Side-chain substitutions in a nanobody against a Vibrio phage baseplate protein

The target, a phage baseplate protein from Vibrio (possibly just one domain of it): MIGVDPDTGRMLKGLSLALSQASRALATPLGTKEKDRNYGSQVPDTLGEPASPHGRMILINRIFRTFRNPNNGLQQLKAKKVTALIVGTGYHTSVKVEYKGSEYEVQV

The starting nanobody: QVQLQESGGGLVQAGGSLRLSCAASGNTSIIDLMGWYRQAPGKEREFVAGIHARLTIYADSVKGRFTISRDNAKNTVYLQMNSLKPEDTAVYYCAAISQRYDRSYWGQGTQVTVSS

Modelled complex:
């Protein structure tokens, strides 16, 4: 007996789509998408530099901007908190998001 | 086209740990997201954790206690469950999503029972 019904399948597909859209937007430098130059994020620019306290603050802001950019289509993932920790020369970054009334932690 | 096989469930004492595994076989190149749902008797199914590309995502109720990871060479995801509580008792289902084909794939589930 499987414990899956159509509503659970639809919810999982919706969350998967939202995560795919977030992943693509975060990884796509602004201005590089043909036919939509306002799509994407400035996050790749920050990650191309060694981690620093100043870079950490820029990264947090750029992640928020990515979720709030209407051209990215991420409105279903309401970003509530971004944290970034310096780990070696890079960052461990997470975003607390709300999706359809529930909270999740996304590690970037 | 995609088969999922779970393992690692069982009975464990509160405060203990278990590691669940989900091996994907078949046409695994079409999988975009793999993850875990759980369902306790008489309750609605709830999302537990998932992994998509570099992103991992957790339900708030398991954040900090559970860790999802992936071994791409084995097409296997793992759910390391630490600091287990009786409320974690449920059947845990592995799920995989293909956005290209608009399909979901599910395992048969594995029972996790956390005793006081």

The site combines a helical face of the target, including K13, S16, L19, S20 and S23, with a strand running from E103 to Q107. The nanobody's CDR2 pairs with that strand, while CDR1, CDR3 and framework side chains meet the helical face. Numbering is sequential along each chain, not an antibody scheme.

All structures and binding effects here come from computation, not measurement. Each step modifies the best nanobody so far, called the template, and is compared with it.

Step 1 is I57->T in CDR2, and predicted binding is reduced. I57 rests against target L19, Y104 and V106, while the threonine variant cannot be placed reliably. A smaller, more polar side chain probably suits this hydrophobic patch less well.

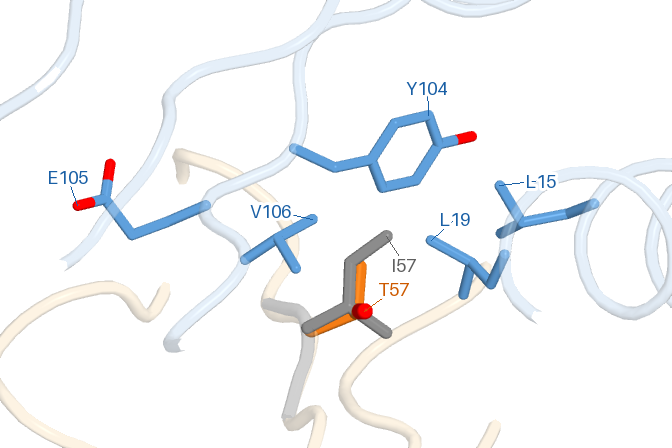
I57->T near target L19, Y104 and V106, with the old side chain gray, the new one orange and target residues blue. Each close-up shows one of several predicted models, with close polar atoms joined by dashes; the description keeps to bonds found in a majority of the models.

Step 2 tries T56->N, also in CDR2, and predicted binding is unchanged. The backbone hydrogen bond to target Q107 survives, while threonine's additional hydrogen bond gives way to simple contact. That extra bond looks dispensable, and the template stays.

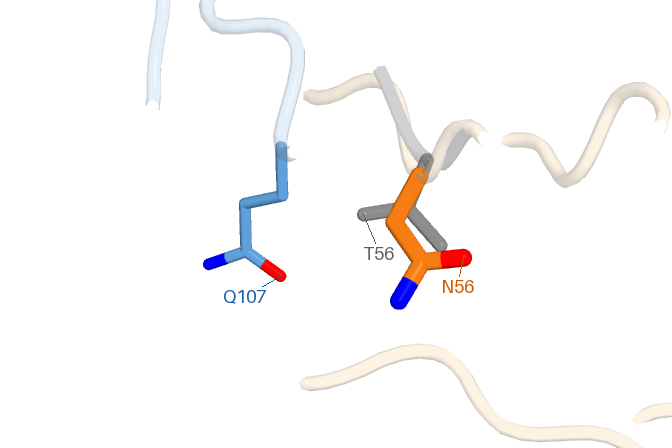
T56->N beside target Q107.

With L55->F in step 3, the design ranks worse. This CDR2 leucine touches target S23, V106 and V108, between helix and strand. The ring may be too bulky there, although the modelled complex is too uncertain to tell.

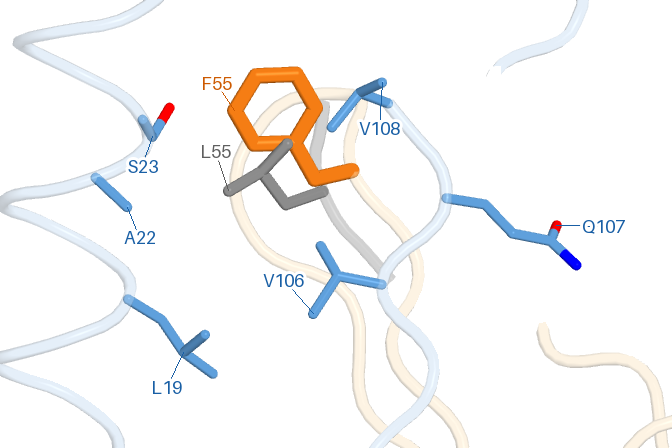
L55->F among target A22, S23, V106 and V108.

Step 4 makes H52->T + T56->K in CDR2, and the modelled interaction gets stronger. H52 lay against target S20, whereas T52 hydrogen-bonds to target S23, and K56 keeps the backbone bond to target Q107. The nanobody also gains a salt bridge from D32 to target R24, plus contacts with target L26 and A27. The smaller threonine may let the loop settle closer, but neither substitution is tested alone. Both enter the template.

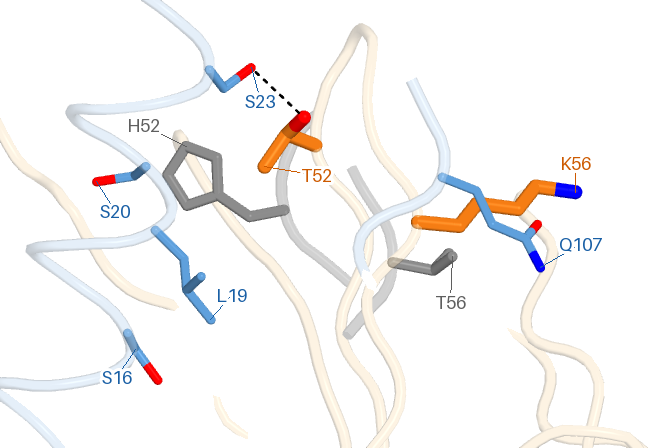
H52->T + T56->K with target S20, S23 and Q107.

Step 5, L33->D in CDR1, is a predicted loss. Aspartate adds a hydrogen bond to target S16, which leucine only touched, but the nanobody moves. It loses the D32 salt bridge and its hydrogen bonds from Y37 to target S16 and T52 to target S23. The new bond apparently does not pay for that disruption.

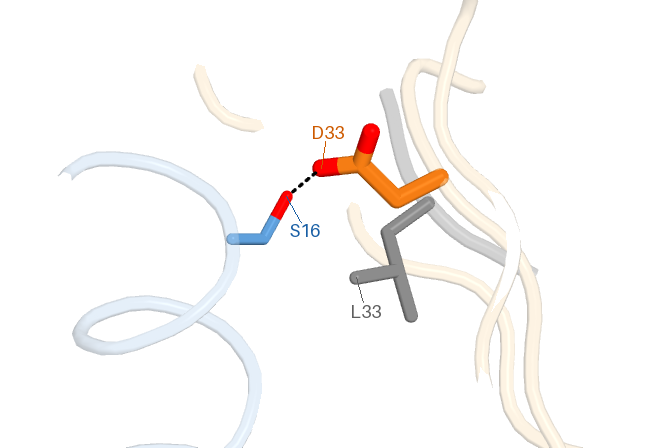
L33->D near target S16, with the old binder overlaid on the new pose.

In step 6, D32->I + L33->G is predicted to bind worse. Neither new CDR1 residue keeps steady contact, so the salt bridge to target R24 and the contact with target S16 disappear, and the nanobody sits differently. Removing the charge or removing leucine's bulk could be responsible.

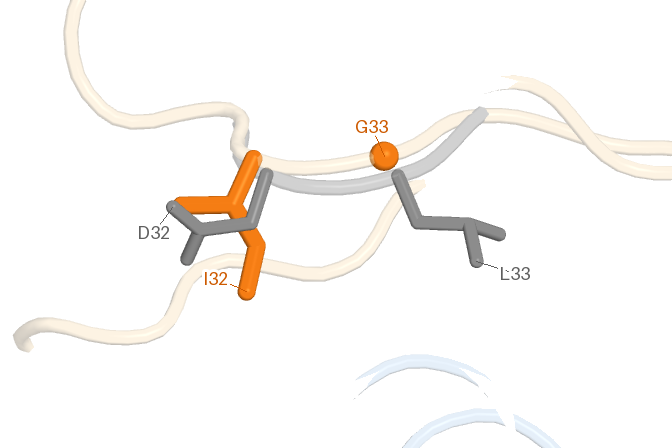
D32->I + L33->G, with the old binder overlaid on the new pose and no target residue close enough to draw.

Step 7 combines I57->W + Q99->R and ranks far worse. I57 had contacted target L19 and V106, while Q99 in CDR3 had touched target L17 and hydrogen-bonded to target S20. No dependable arrangement emerges for the variant. Tryptophan could crowd the patch, and arginine would bring positive charge toward a helix carrying K13 and R24, but both explanations are guesses.

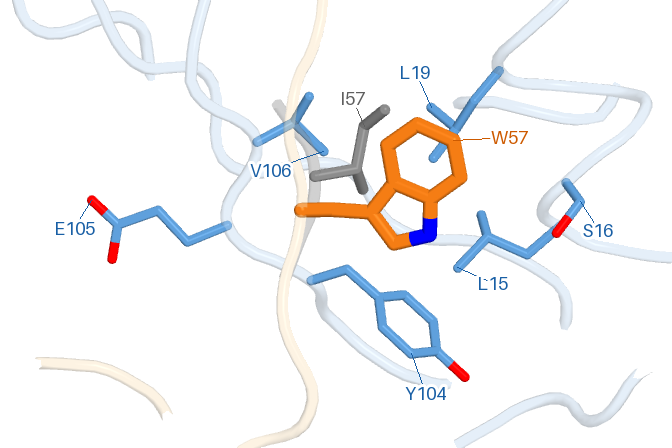
I57->W near target L19, Y104 and V106.

Step 8 brings I97->N in CDR3, a large predicted gain. Isoleucine lay against target S16 and L17; asparagine hydrogen-bonds to S16, plausibly a good match between neutral polar groups. In the framework, Q39 gains a hydrogen bond to the backbone of target G3, and E44 meets target T8. N97 is carried forward.

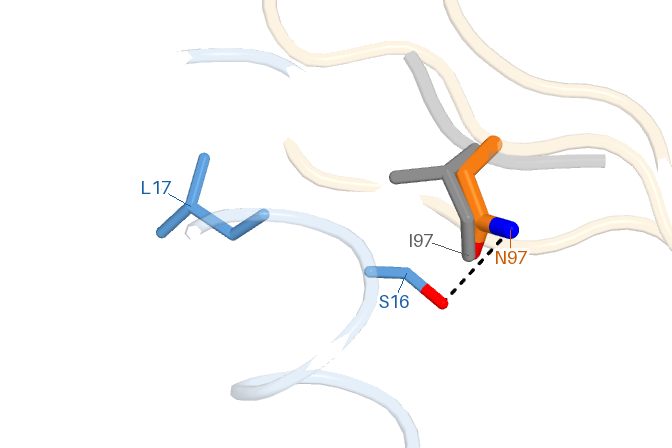
I97->N beside target S16 and L17.

For L33->H + N97->L in step 9, the modelled interaction gets much weaker. H33 still touches target S16, but L97 gives up the hydrogen bond to it and only grazes target K13. The new Q39 and E44 contacts vanish too. That points toward position 97, though histidine may contribute.

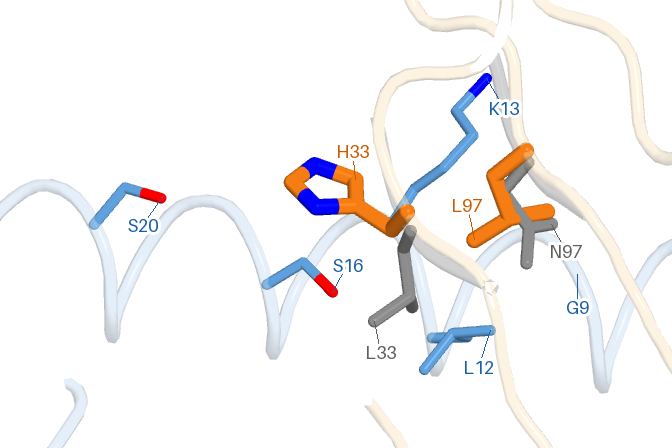
L33->H + N97->L near target K13, S16 and S20, with the old binder overlaid on the new pose.

Step 10 is I57->V, and the design ranks worse. Valine still reaches target L19 and V106, but the framework loses hydrogen bonds to target G3 and T8. Together with the threonine result, this suggests that isoleucine's extra carbon helps fill the patch and seat the nanobody.

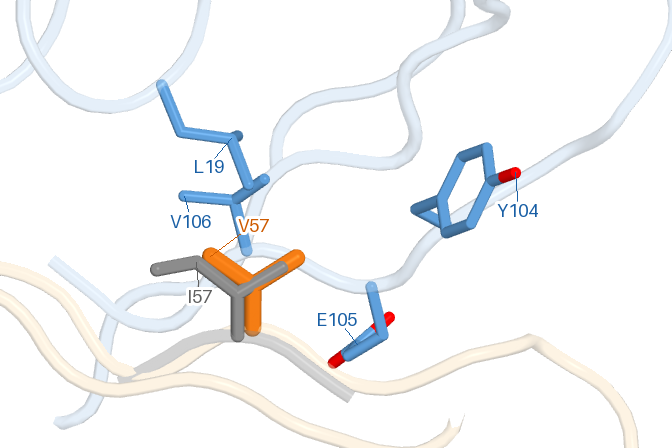
I57->V with target L19, Y104 and V106.

With N97->D in step 11, predicted binding is sharply reduced. Aspartate keeps the hydrogen bond and contact with target S16, while the framework loses contacts with target T8 and M1. Since the shape hardly changes, the likely cost is taking a charged group out of water with only a neutral partner for it.

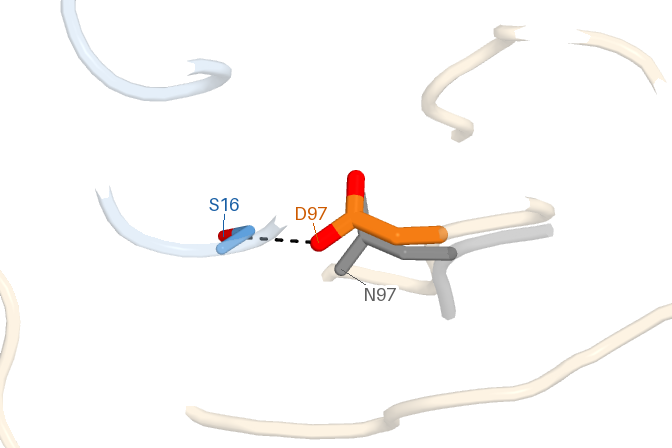
N97->D beside target S16.

Step 12, K56->V, is predicted to bind much worse. Both residues make the same backbone bond to target Q107, so local contacts do not explain the result. Farther away, the framework hydrogen bonds to target G3 and T8 are lost.

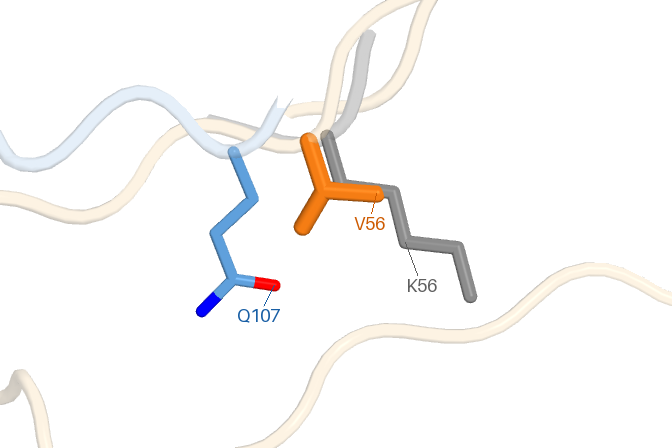
K56->V beside target Q107.

Step 13 makes Y58->N in CDR2, a large predicted loss. The backbone bond to target E105 holds, but asparagine lacks the ring's contact with target Q107, and several framework contacts go. The ring probably reinforces the strand pairing by covering the neighboring side chain.

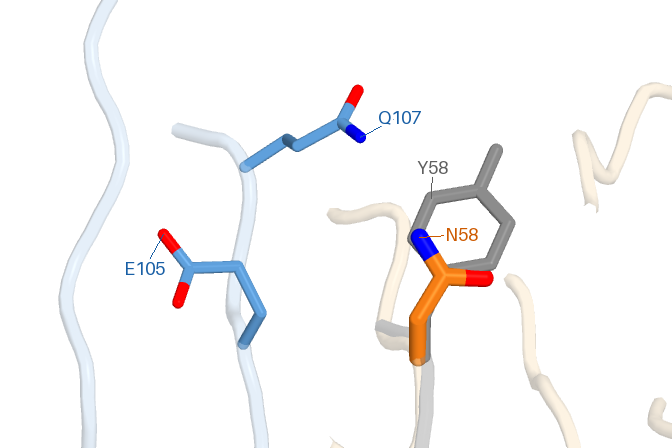
Y58->N with target E105 and Q107.

Step 14 applies L55->F to the current template, and it ranks far worse. Phenylalanine keeps leucine's contacts with target A22, S23, L26, V106 and V108 and adds L19. However, Y37 and Q39 lose their hydrogen bonds to target S16 and G3. The larger ring seems to be accommodated at the expense of the fit elsewhere.

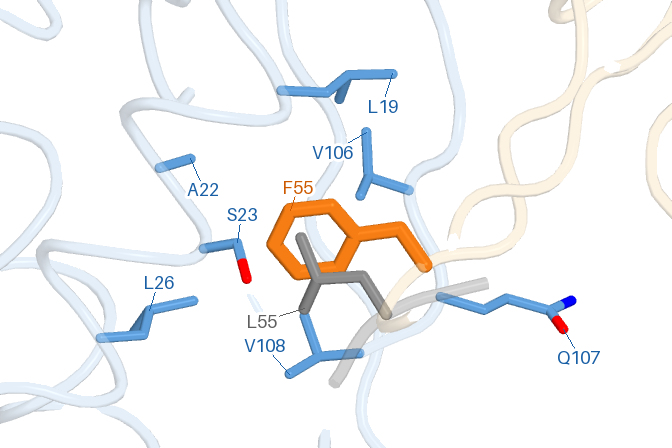
L55->F among target L19, A22, S23, L26, V106 and V108.

After Q99->L in step 15, predicted binding is about the same. Glutamine touches target L17, and leucine touches both L17 and S20. This CDR3 position appears to accept either neutral side chain, and the template keeps Q99.

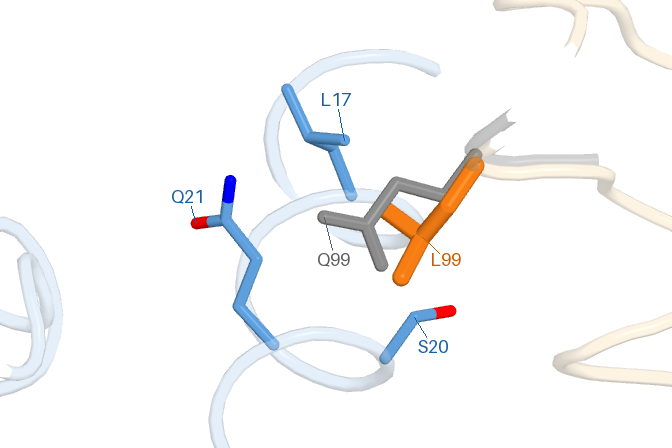
Q99->L near target L17, S20 and Q21.

Step 16 is Y58->D, and the modelled interaction gets much weaker. As with asparagine, the backbone bond to target E105 remains and this position's contact with target Q107 goes. A negative charge near E105 may add a penalty, but the missing ring is what both variants share.

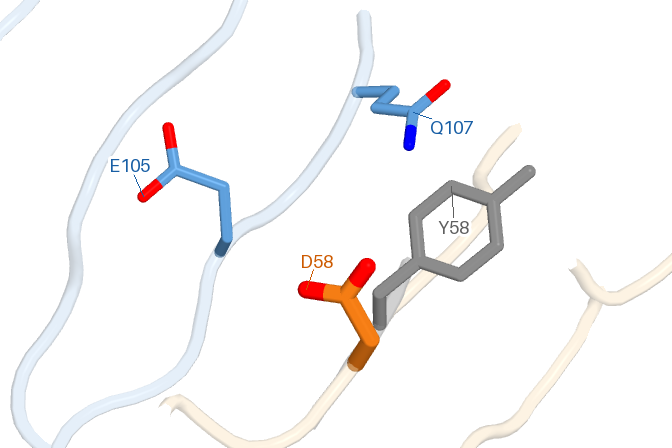
Y58->D with target E105 and Q107.

With N97->Y in step 17, predicted binding is improved. Tyrosine gives up the hydrogen bond to target S16 but spreads across target K13, S16, L17 and S20, and the nanobody's D102 gains contact with K13. Broad coverage of the helix apparently outweighs the lost bond. Y97 joins the template.

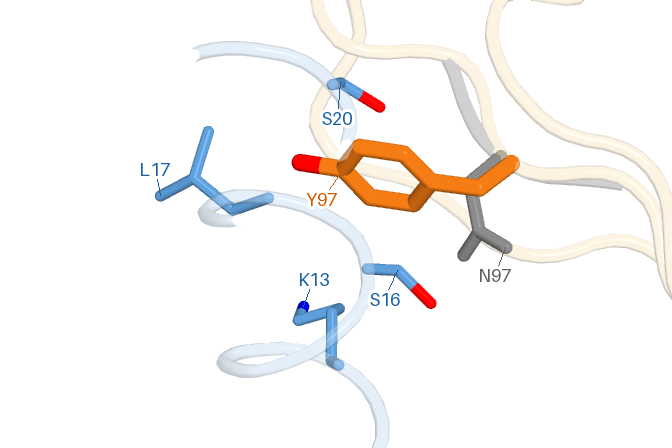
N97->Y with target K13, S16, L17 and S20.

In step 18, A59->G + Y97->V ranks worse. Position 59 in CDR2 only brushes the target strand with either residue. Valine touches target L12, K13 and S16 but misses L17 and S20, and framework hydrogen bonds to target S16, G3 and T8 disappear. Reduced coverage is a likely cause, though glycine could also loosen CDR2.

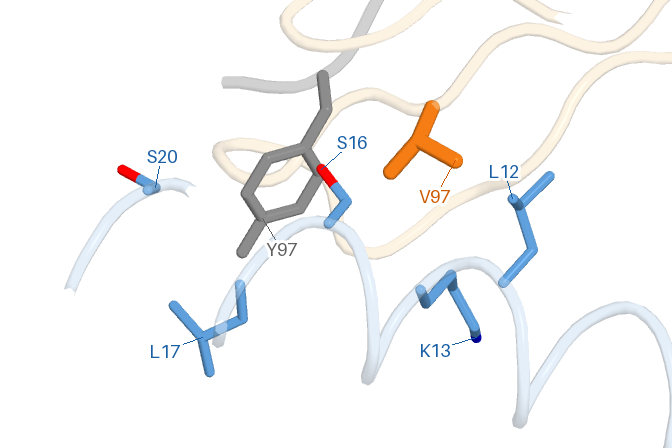
Y97->V with target L12, K13, S16, L17 and S20.

Step 19, L33->V + R54->Y, leaves predicted binding essentially unchanged. V33 touches target S20 in place of S16, Y54 in CDR2 keeps target A27 but loses L26, and Q99 gains a hydrogen bond to target S20. Either both substitutions are tolerated or their effects cancel, and neither is kept.

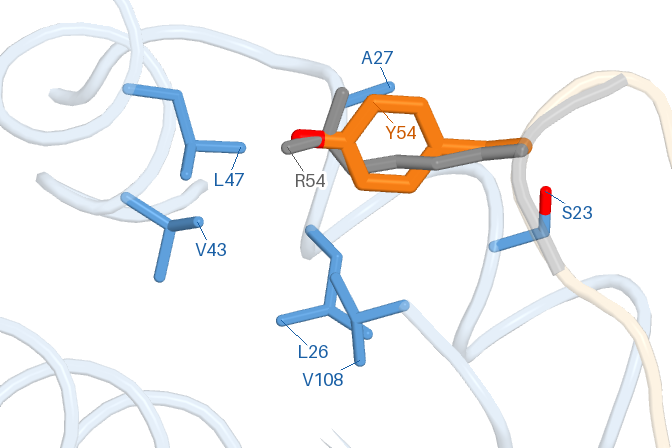
R54->Y near target S23, L26 and A27.

The best design is the template from step 17, carrying H52->T + T56->K + I97->Y. It has a confidently modelled interface and is predicted to bind far better than the starting nanobody.

Its sequence: QVQLQESGGGLVQAGGSLRLSCAASGNTSIIDLMGWYRQAPGKEREFVAGITARLKIYADSVKGRFTISRDNAKNTVYLQMNSLKPEDTAVYYCAAYSQRYDRSYWGQGTQVTVSS

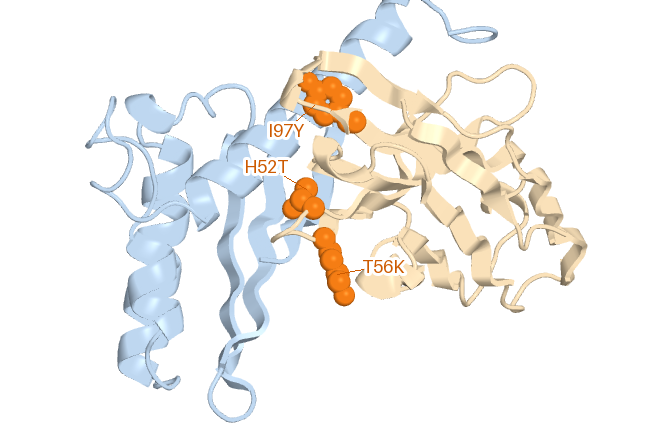
The final complex, with the target pale blue, the binder pale orange and side chains that differ from the start as orange spheres.

Against this target, the predictions favor a CDR2 whose backbone pairs with the target strand and whose side chains fit closely: leucine at 55 and isoleucine at 57 between helix and strand, and tyrosine at 58 over target Q107. They favor T52, which bonds to target S23, together with K56. At 97 they prefer a tyrosine spanning the helix, followed by an asparagine bonding to target S16, over the aliphatic residues tried.

The favored design also keeps salt bridges from D32 to target R24 and D102 to target K13, along with framework hydrogen bonds from Y37, Q39 and E44 that weaker-ranked variants often lose. Position 99 accepts glutamine or leucine. The predictions argue against phenylalanine at 55, valine at 56, smaller side chains at 57 or 58, and aspartate at 33 or 97, even though it can hydrogen-bond to target S16.